Client: My target is a (2Fe-2S) ferredoxin domain-containing protein from Spirochaetota, possibly just one domain of it. The site spans helices, strands and loops, and I have a 93-residue minibinder for it.

The target sequence: MEQKAEKHRITICMGSSCFSRGNSVNAELVQRLIQEGKIRAELQDAEVTGTLCEGLCKDGPIVIIDGIIHRQVTPMVLQDLLTSSNRVRERA

The starting binder: GPKRSWEELAITLAELAKLLARLAKQLGDEENEKKFKEIEEKAKAVKSDKELAKLVKEFKRRLRRFGKKNKLGDGYKFYVLGVDFIEQYEAMS

The two are predicted to dock like this:
């Protein structure tokens, strides 16, 4: 069968606007959900990185999950994205 | 108009230092809590890219000491974000 051990990735925009508008809180939420084991199982060992991305900050806070750009990410939205069941709505 | 890039980086550094001071407090590390709070205040007060560069070097040394003392790794996301900031800042130079 498939042997894909692809590591999931969560990228938090650390640009000044994103961080000031809530991504610092979002970073704390990611850490807490992982430590408490409340994050979706496939994300438990996700690589978490920060980026100084620009150009999207008007739509911030920006969080990128497996290459999908999420905009205007409040802590409530982020908690839903990271703890919901495996059926993720398509975003195109 | 838009802020200069060093001004935006200084804001990010201040926020990172604030988060790291909070982590140090959680770990009972009073020395590093104080040092990260000092870095936060210095970041808010930088007036040039040259001052920021000096502060990033100070932050890098402090982050390394903090990580070694407390045996921090990938499980402490604020520590990882601090490392990522330094790497991206240095790549811009």

Consultant: Every structure and outcome here comes from prediction, and none is measured. The binder's helix 1 lies against the target's Met14, Ser16 and Phe19, while helix 4 reaches from the target's Gln31 to its Leu52. The best design so far is our reference, beginning with this one.

Client: What does E15R+F85A do to affinity?

Consultant: It lowers predicted affinity sharply. In the reference, binder Glu15 rests on target Phe19, and binder Phe85 on target Leu52. The variant cannot be placed reliably. Alanine may leave a hydrophobic gap, but either mutation could be responsible.

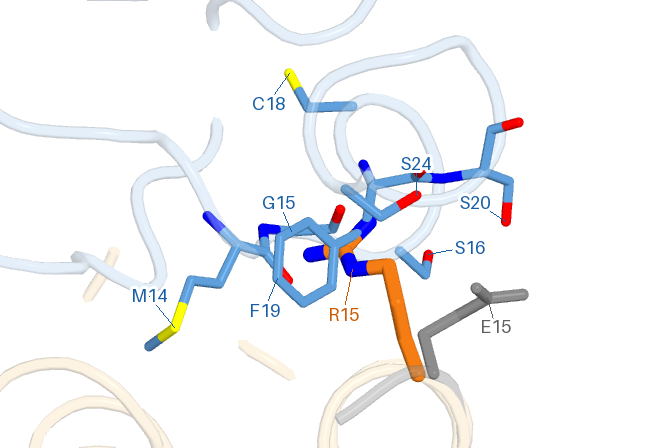
E15R is overlaid on the reference pose, with the old side chain gray, the new one orange, and target residues including Ser16 and Phe19 blue. Dashes in these pictures mark polar contacts in a single prediction; the text goes by what most predictions agree on, which may be fewer bonds.

Client: Were the binder to carry L16V+L81M, how would it fare?

Consultant: Likely worse than the reference. Binder Leu16 touches target Met14 and Phe19, whereas the shorter valine reaches only Phe19. Binder Met81 keeps target Met14 but trades Thr49 for Phe19. Elsewhere, packing against target Gln31 and Leu52 thins, suggesting a looser fit.

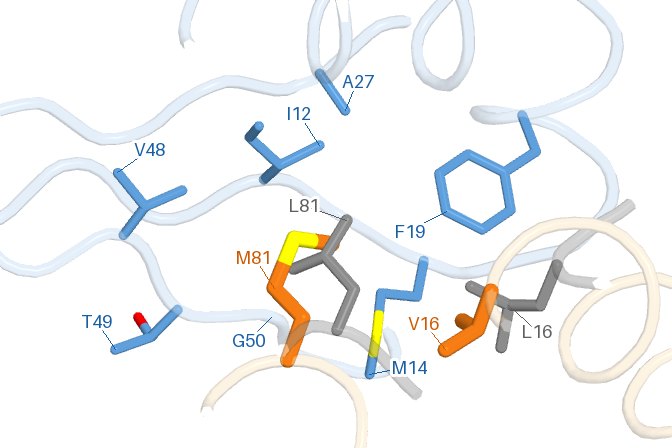
L16V+L81M is shown with target Met14, Phe19 and Thr49.

Client: True or false: with T12Q+L19K, the binder no longer binds as well.

Consultant: True, it is predicted to bind far less well. Binder Thr12 normally hydrogen-bonds to the backbone of target Met14 and Ser16, and binder Leu19 lies against target Ser24 and Glu28. No dependable pose emerges for the variant. Glutamine may be too long for threonine's place, though neither mutation is isolated.

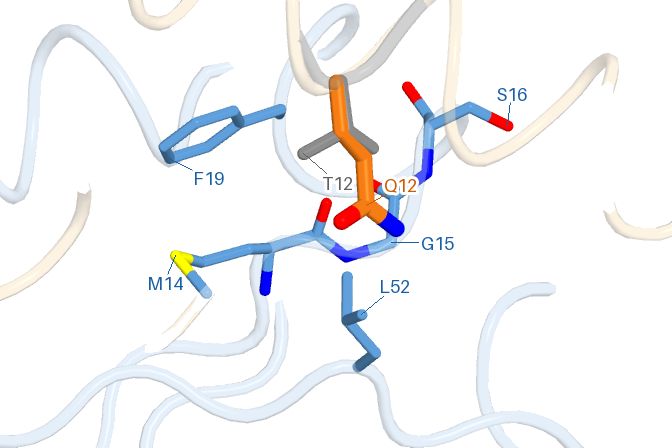
T12Q is overlaid on the reference pose beside target Met14, Ser16 and Phe19.

Client: I'm deciding whether to order F85M. Does it bind better or worse?

Consultant: Far worse, by prediction. Replacing the ring that meets target Leu52 is enough to leave the binder's placement uncertain. Methionine is hydrophobic too, so shape or rigidity probably matters here.

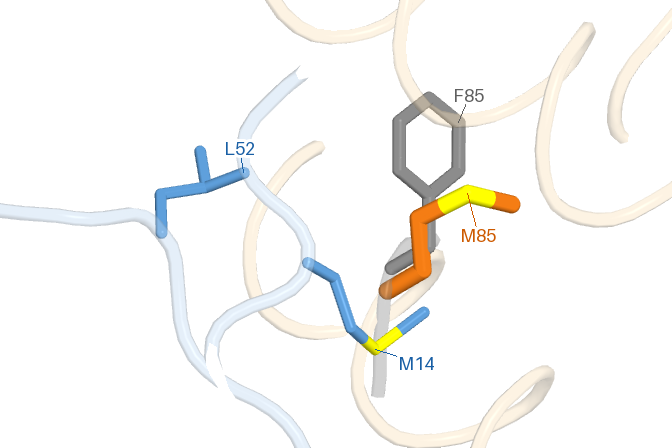
F85M is shown with target Met14 and Leu52.

Client: Is binding preserved, improved or reduced following R4P+K77V?

Consultant: Predicted binding is greatly improved, and this design becomes the reference. In a binder loop, Pro4 meets target Glu54, where Arg4 has no stable contact. Binder Val77, like the lysine, touches target Gln31 and Val48 and hydrogen-bonds to Gln31 through its backbone. A compact nonpolar side chain may suit that patch, and proline may stiffen the loop, but the credit belongs to the pair.

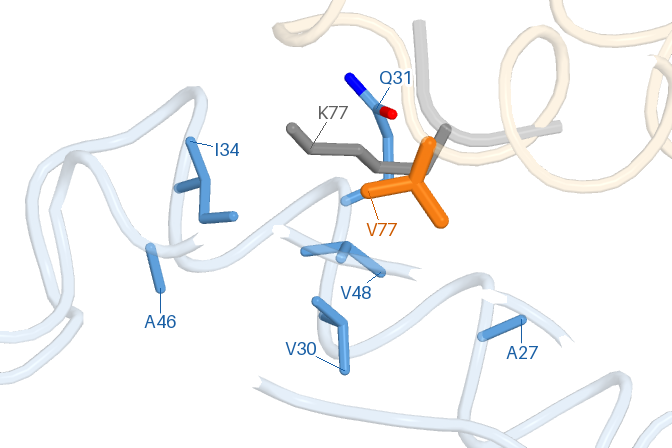
K77V is shown with target Val30, Gln31 and Val48.

Client: What does E8S+L9Q do to affinity?

Consultant: It lowers the computed affinity. Binder Ser8 turns a marginal contact with target Ser16 into a hydrogen bond, and helix 4 gains contacts with target Val30 and Gln31. However, binder Gln9 only grazes target Leu52, which the leucine sits against. The contacts alone don't explain why the balance is unfavorable.

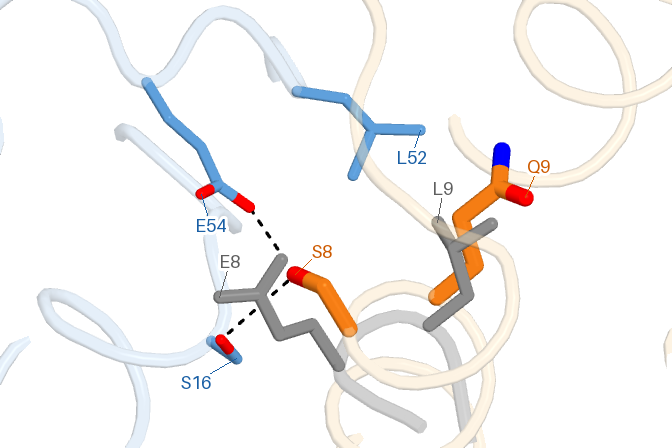
E8S+L9Q is shown with target Ser16, Leu52 and Glu54.

Client: How would a binder carrying P2H+M92W fare?

Consultant: Likely worse than the reference. Binder His2 makes fuller contact with target Glu54 than proline does, but binder Trp92 loses methionine's contact with target Leu52. The bulky ring may not fit there, although the effects can't be separated.

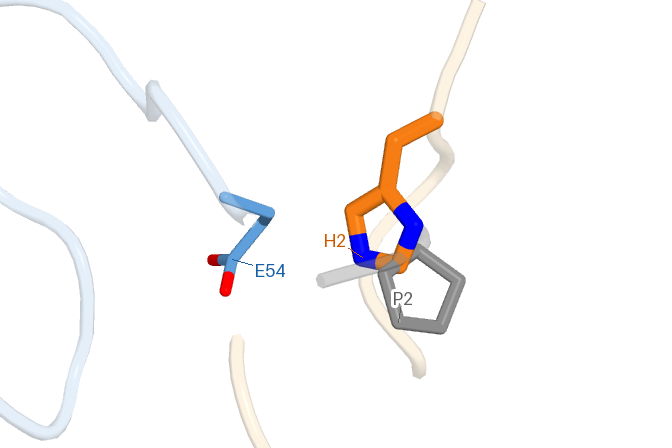
P2H is shown with target Glu54.

Client: True or false: with D74K, the binder no longer binds as well.

Consultant: False; it is expected to bind about as well. Asp74, in a binder loop, has no lasting target contact. Lysine brings a positive charge near target Lys7, apparently at little cost, perhaps because water screens the repulsion. The reference stays.

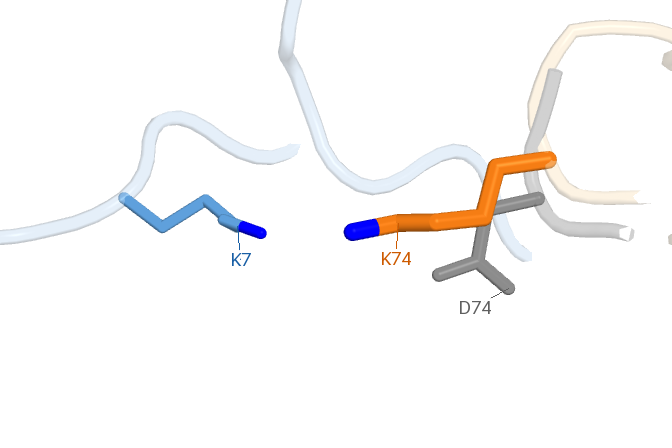
D74K is shown with target Lys7.

Client: I might order P4V+L16V. Is it better or worse?

Consultant: Worse; predicted binding drops. Binder Val4 gives up proline's contact with target Glu54, binder Val16 keeps target Phe19 but loses Met14, and binder Leu9 comes off target Leu52. Both designs containing L16V fall behind, which suggests leucine's reach helps, though neither isolates it.

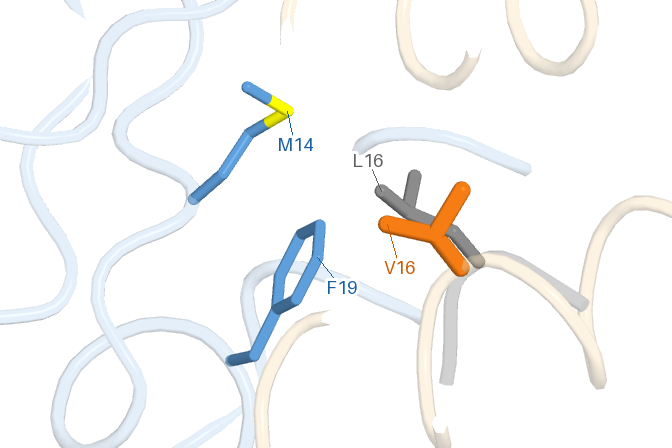
L16V is shown with target Met14 and Phe19.

Client: Is binding preserved, improved or reduced following T12L?

Consultant: Greatly reduced, in the prediction. Leucine still touches target Met14 and Phe19, but has no hydroxyl to bond with the backbone of Met14 and Ser16. The binder's Ile11, Leu16 and Phe85 lose contacts too. Threonine's hydrogen bonds probably position helix 1 in a way hydrophobic contact cannot.

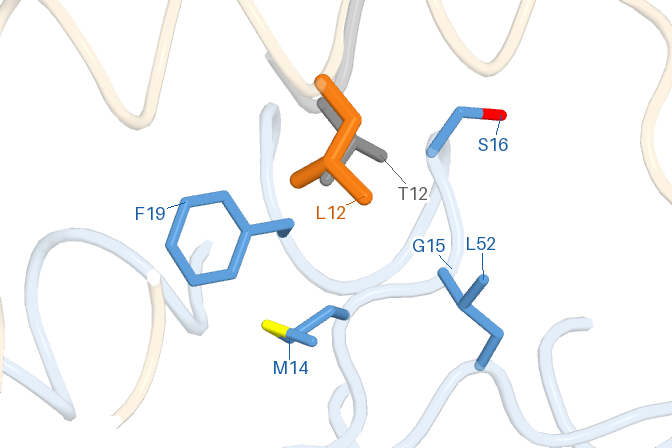
T12L is shown with target Met14, Ser16 and Phe19.

Client: What does V80G+L81H do to affinity?

Consultant: It lowers modelled affinity steeply. Binder Gly80 loses valine's light touch on target Val48. Binder His81 keeps leucine's contact with target Met14 and adds Ile12, Thr49 and Gly50. More contact need not help: burying a polar ring may be costly, and glycine may destabilize helix 4.

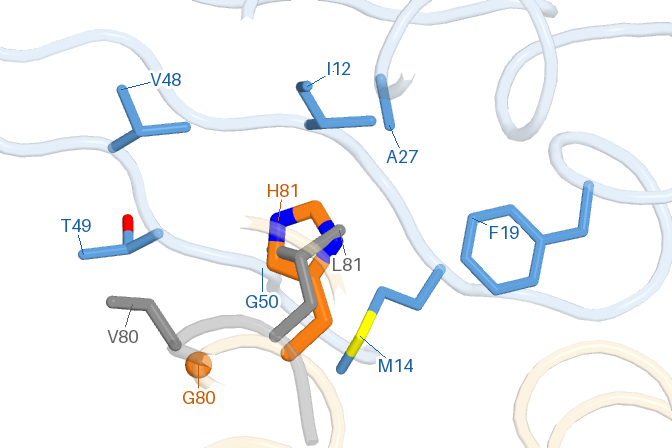
V80G+L81H is shown with target Ile12, Met14, Val48, Thr49 and Gly50.

Client: Were the binder to carry L16A+F85W, how would it fare?

Consultant: Likely far worse than the reference. Binder Ala16 loses target Met14 and scarcely reaches Phe19, while binder Trp85 meets target Met14 instead of Leu52. Extra bulk in one place apparently fails to make up for a hollow in another.

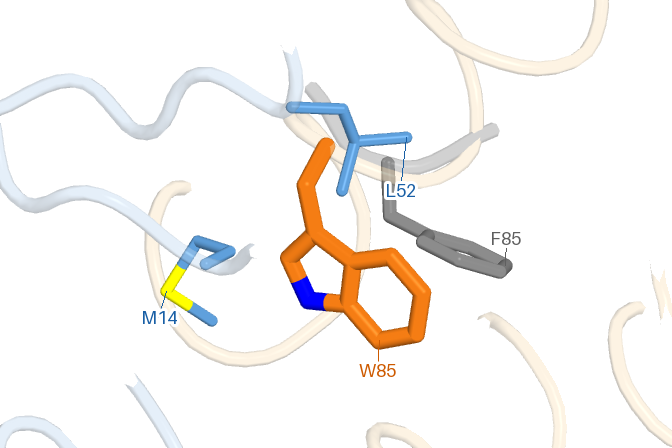
F85W is shown with target Met14 and Leu52.

Client: True or false: P2K+L19V weakens binding.

Consultant: False; predicted binding is about level, and the reference stays. Binder Lys2, like proline, only skims the target near Glu54. Binder Val19 draws back from target Ser24, which binder Phe78 picks up, possibly compensating. Some helix 1 packing on target Met14 and Phe19 also goes, without evident cost.

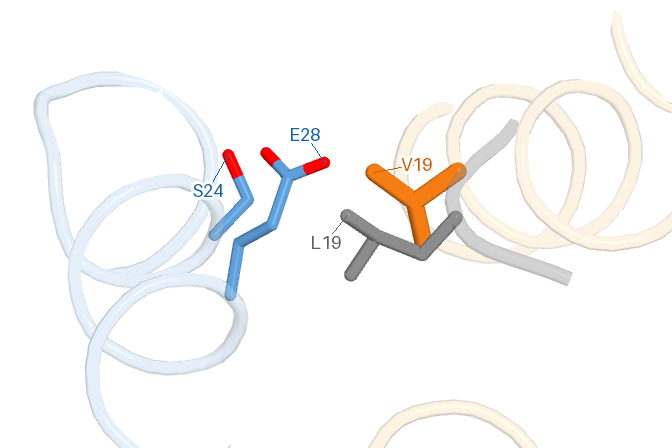
L19V is shown with target Ser24 and Glu28.

Client: Before I order E15I+V77K, does it bind better or worse?

Consultant: Much worse, as modelled. Binder Ile15 still meets target Phe19, and binder Lys77 keeps valine's contacts with target Gln31 and Val48, but the pose shifts. The contacts explain little. The result fits a preference for valine at binder position 77, though E15I could contribute.

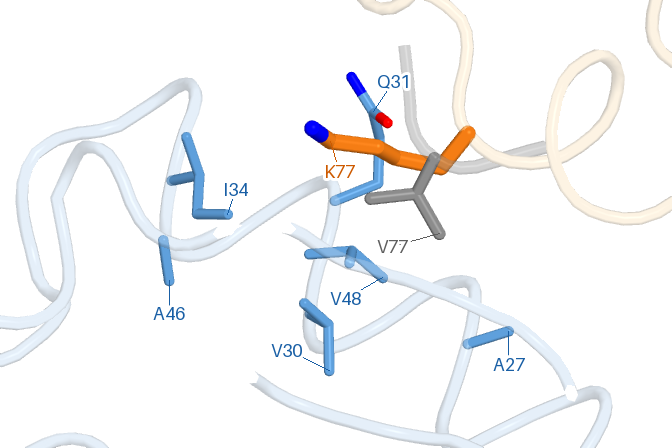
V77K is shown with target Val30, Gln31 and Val48.

Client: Is binding preserved, improved or reduced following F78I?

Consultant: Predicted binding is improved, making this the new reference. Binder Ile78 keeps phenylalanine's contacts with target Ala27 and Glu28, and adds packing and a backbone hydrogen bond to Gln31. Binder Val77 now reaches target Val30, and binder Leu81 reaches target Thr49. The smaller side chain may let helix 4 settle closer.

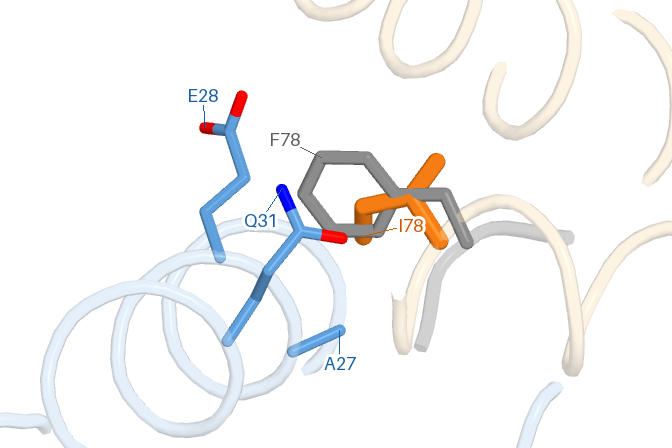
F78I is shown with target Ala27, Glu28 and Gln31.

Client: What does E15G+V56I do to affinity?

Consultant: Nothing meaningful; computed affinity holds steady, so neither is kept. Binder position 56, in helix 3, stays clear of the target. Target Phe19 loses most of its contact with binder position 15 and its packing with binder Thr12, but gains binder Leu19, which may offset that.

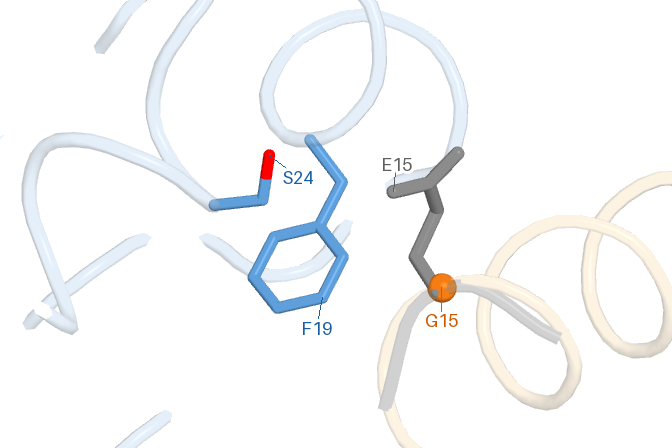
E15G is shown with target Phe19 and Ser24.

Client: How would the binder fare with F85I+Q88H?

Consultant: Likely on par with the reference, which stays. Binder Ile85 keeps target Leu52 and adds Met14. Binder His88 retains glutamine's hydrogen bond to the target's Gly50 backbone, loses the one to Leu52, and leans on Leu52 rather than Thr51. Binder Asp84 and Met92 lose some packing. Branched isoleucine may stand in for the ring better than flexible methionine, at least alongside histidine.

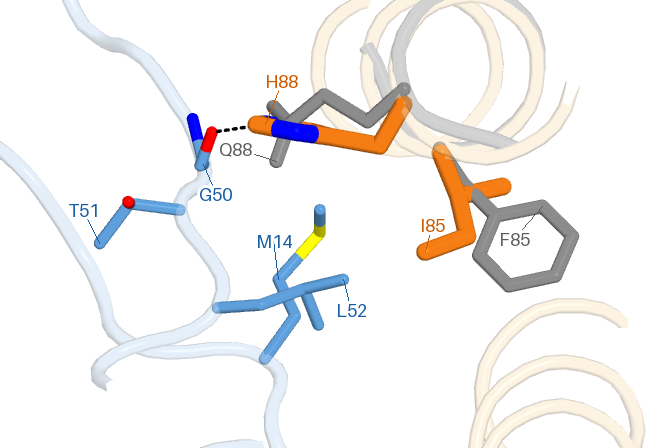
F85I+Q88H is shown with target Met14, Gly50, Thr51 and Leu52.

Client: True or false: with D84N, the binder no longer binds as well.

Consultant: False; it is predicted to bind just as well, and the reference is unchanged. Asparagine preserves aspartate's packing and hydrogen bond with the backbone of target Gly50, and also touches Thr49. The bond probably matters more than the charge.

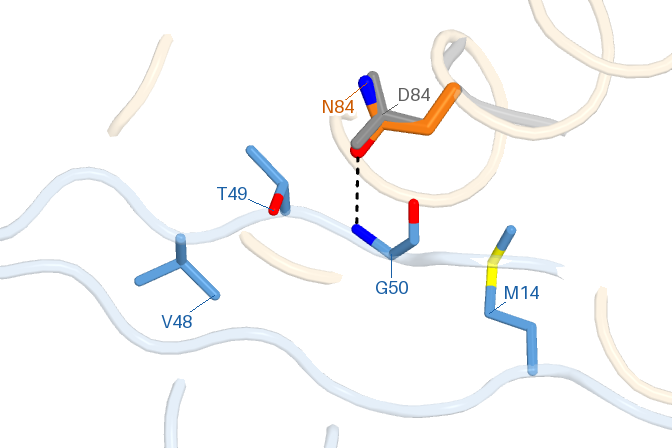
D84N is shown with target Thr49 and Gly50.

Client: I'm considering ordering L9E. Does it bind better or worse?

Consultant: Neither; the prediction is about the same, so it isn't carried forward. Binder Glu9 largely loses leucine's contact with target Leu52, but binder Thr12 gains one, perhaps covering the loss.

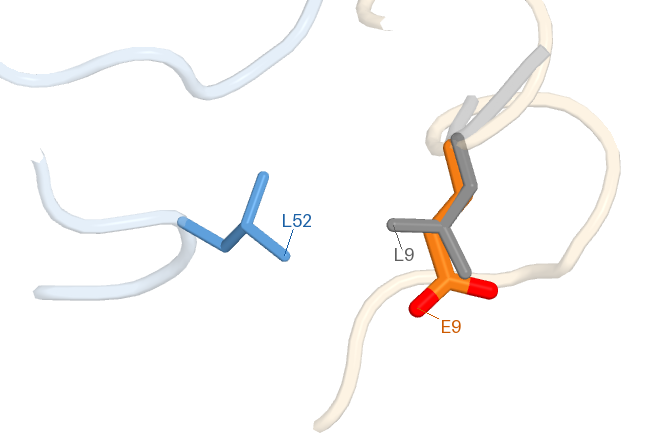
L9E is shown with target Leu52.

Client: Which design is best overall?

Consultant: The one carrying R4P+K77V+F78I. It is predicted to bind far better than the start, with a confidently modelled interface.

Its sequence: GPKPSWEELAITLAELAKLLARLAKQLGDEENEKKFKEIEEKAKAVKSDKELAKLVKEFKRRLRRFGKKNKLGDGYVIYVLGVDFIEQYEAMS

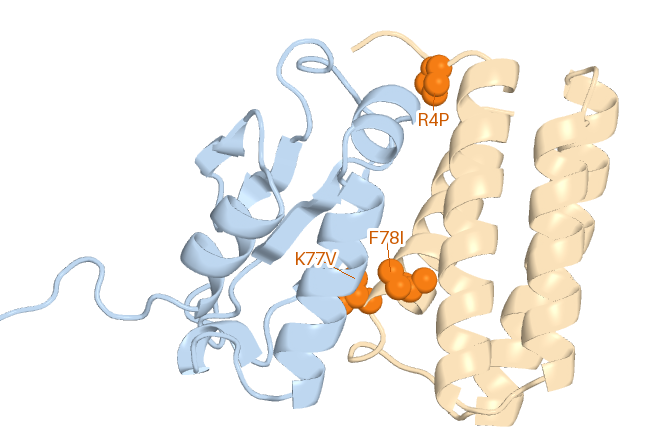
The final complex shows the target in pale blue and the binder in pale orange, with the side chains of R4P+K77V+F78I as orange spheres.

Client: So what does this target want from a binder?

Consultant: On binder helix 1, the predictions favor Thr12, whose small polar side chain bonds to the target backbone, and Leu16, long enough to cover target Met14 and Phe19. Binder Arg22 forms a salt bridge with target Glu28, though no design probes it. Binder positions 9, 15 and 19 tolerate some substitutions.

On helix 4, they favor compact, branched hydrophobic residues at 77 and 78 around target Gln31, leucine at 81 against target Met14, and phenylalanine at 85 against target Leu52, or isoleucine when paired with Q88H. Binder positions 84 and 88 suit polar side chains that can bond to the target backbone around Gly50. Binder Pro4 is worth keeping, though its own contribution is unresolved.

The predictions argue most directly against leucine at binder position 12 and methionine at 85. With less certainty, since these mutations come in pairs, they also disfavor shortening binder Leu16, lysine at 77, glycine at 80 with histidine at 81, alanine or tryptophan at 85, and tryptophan at 92.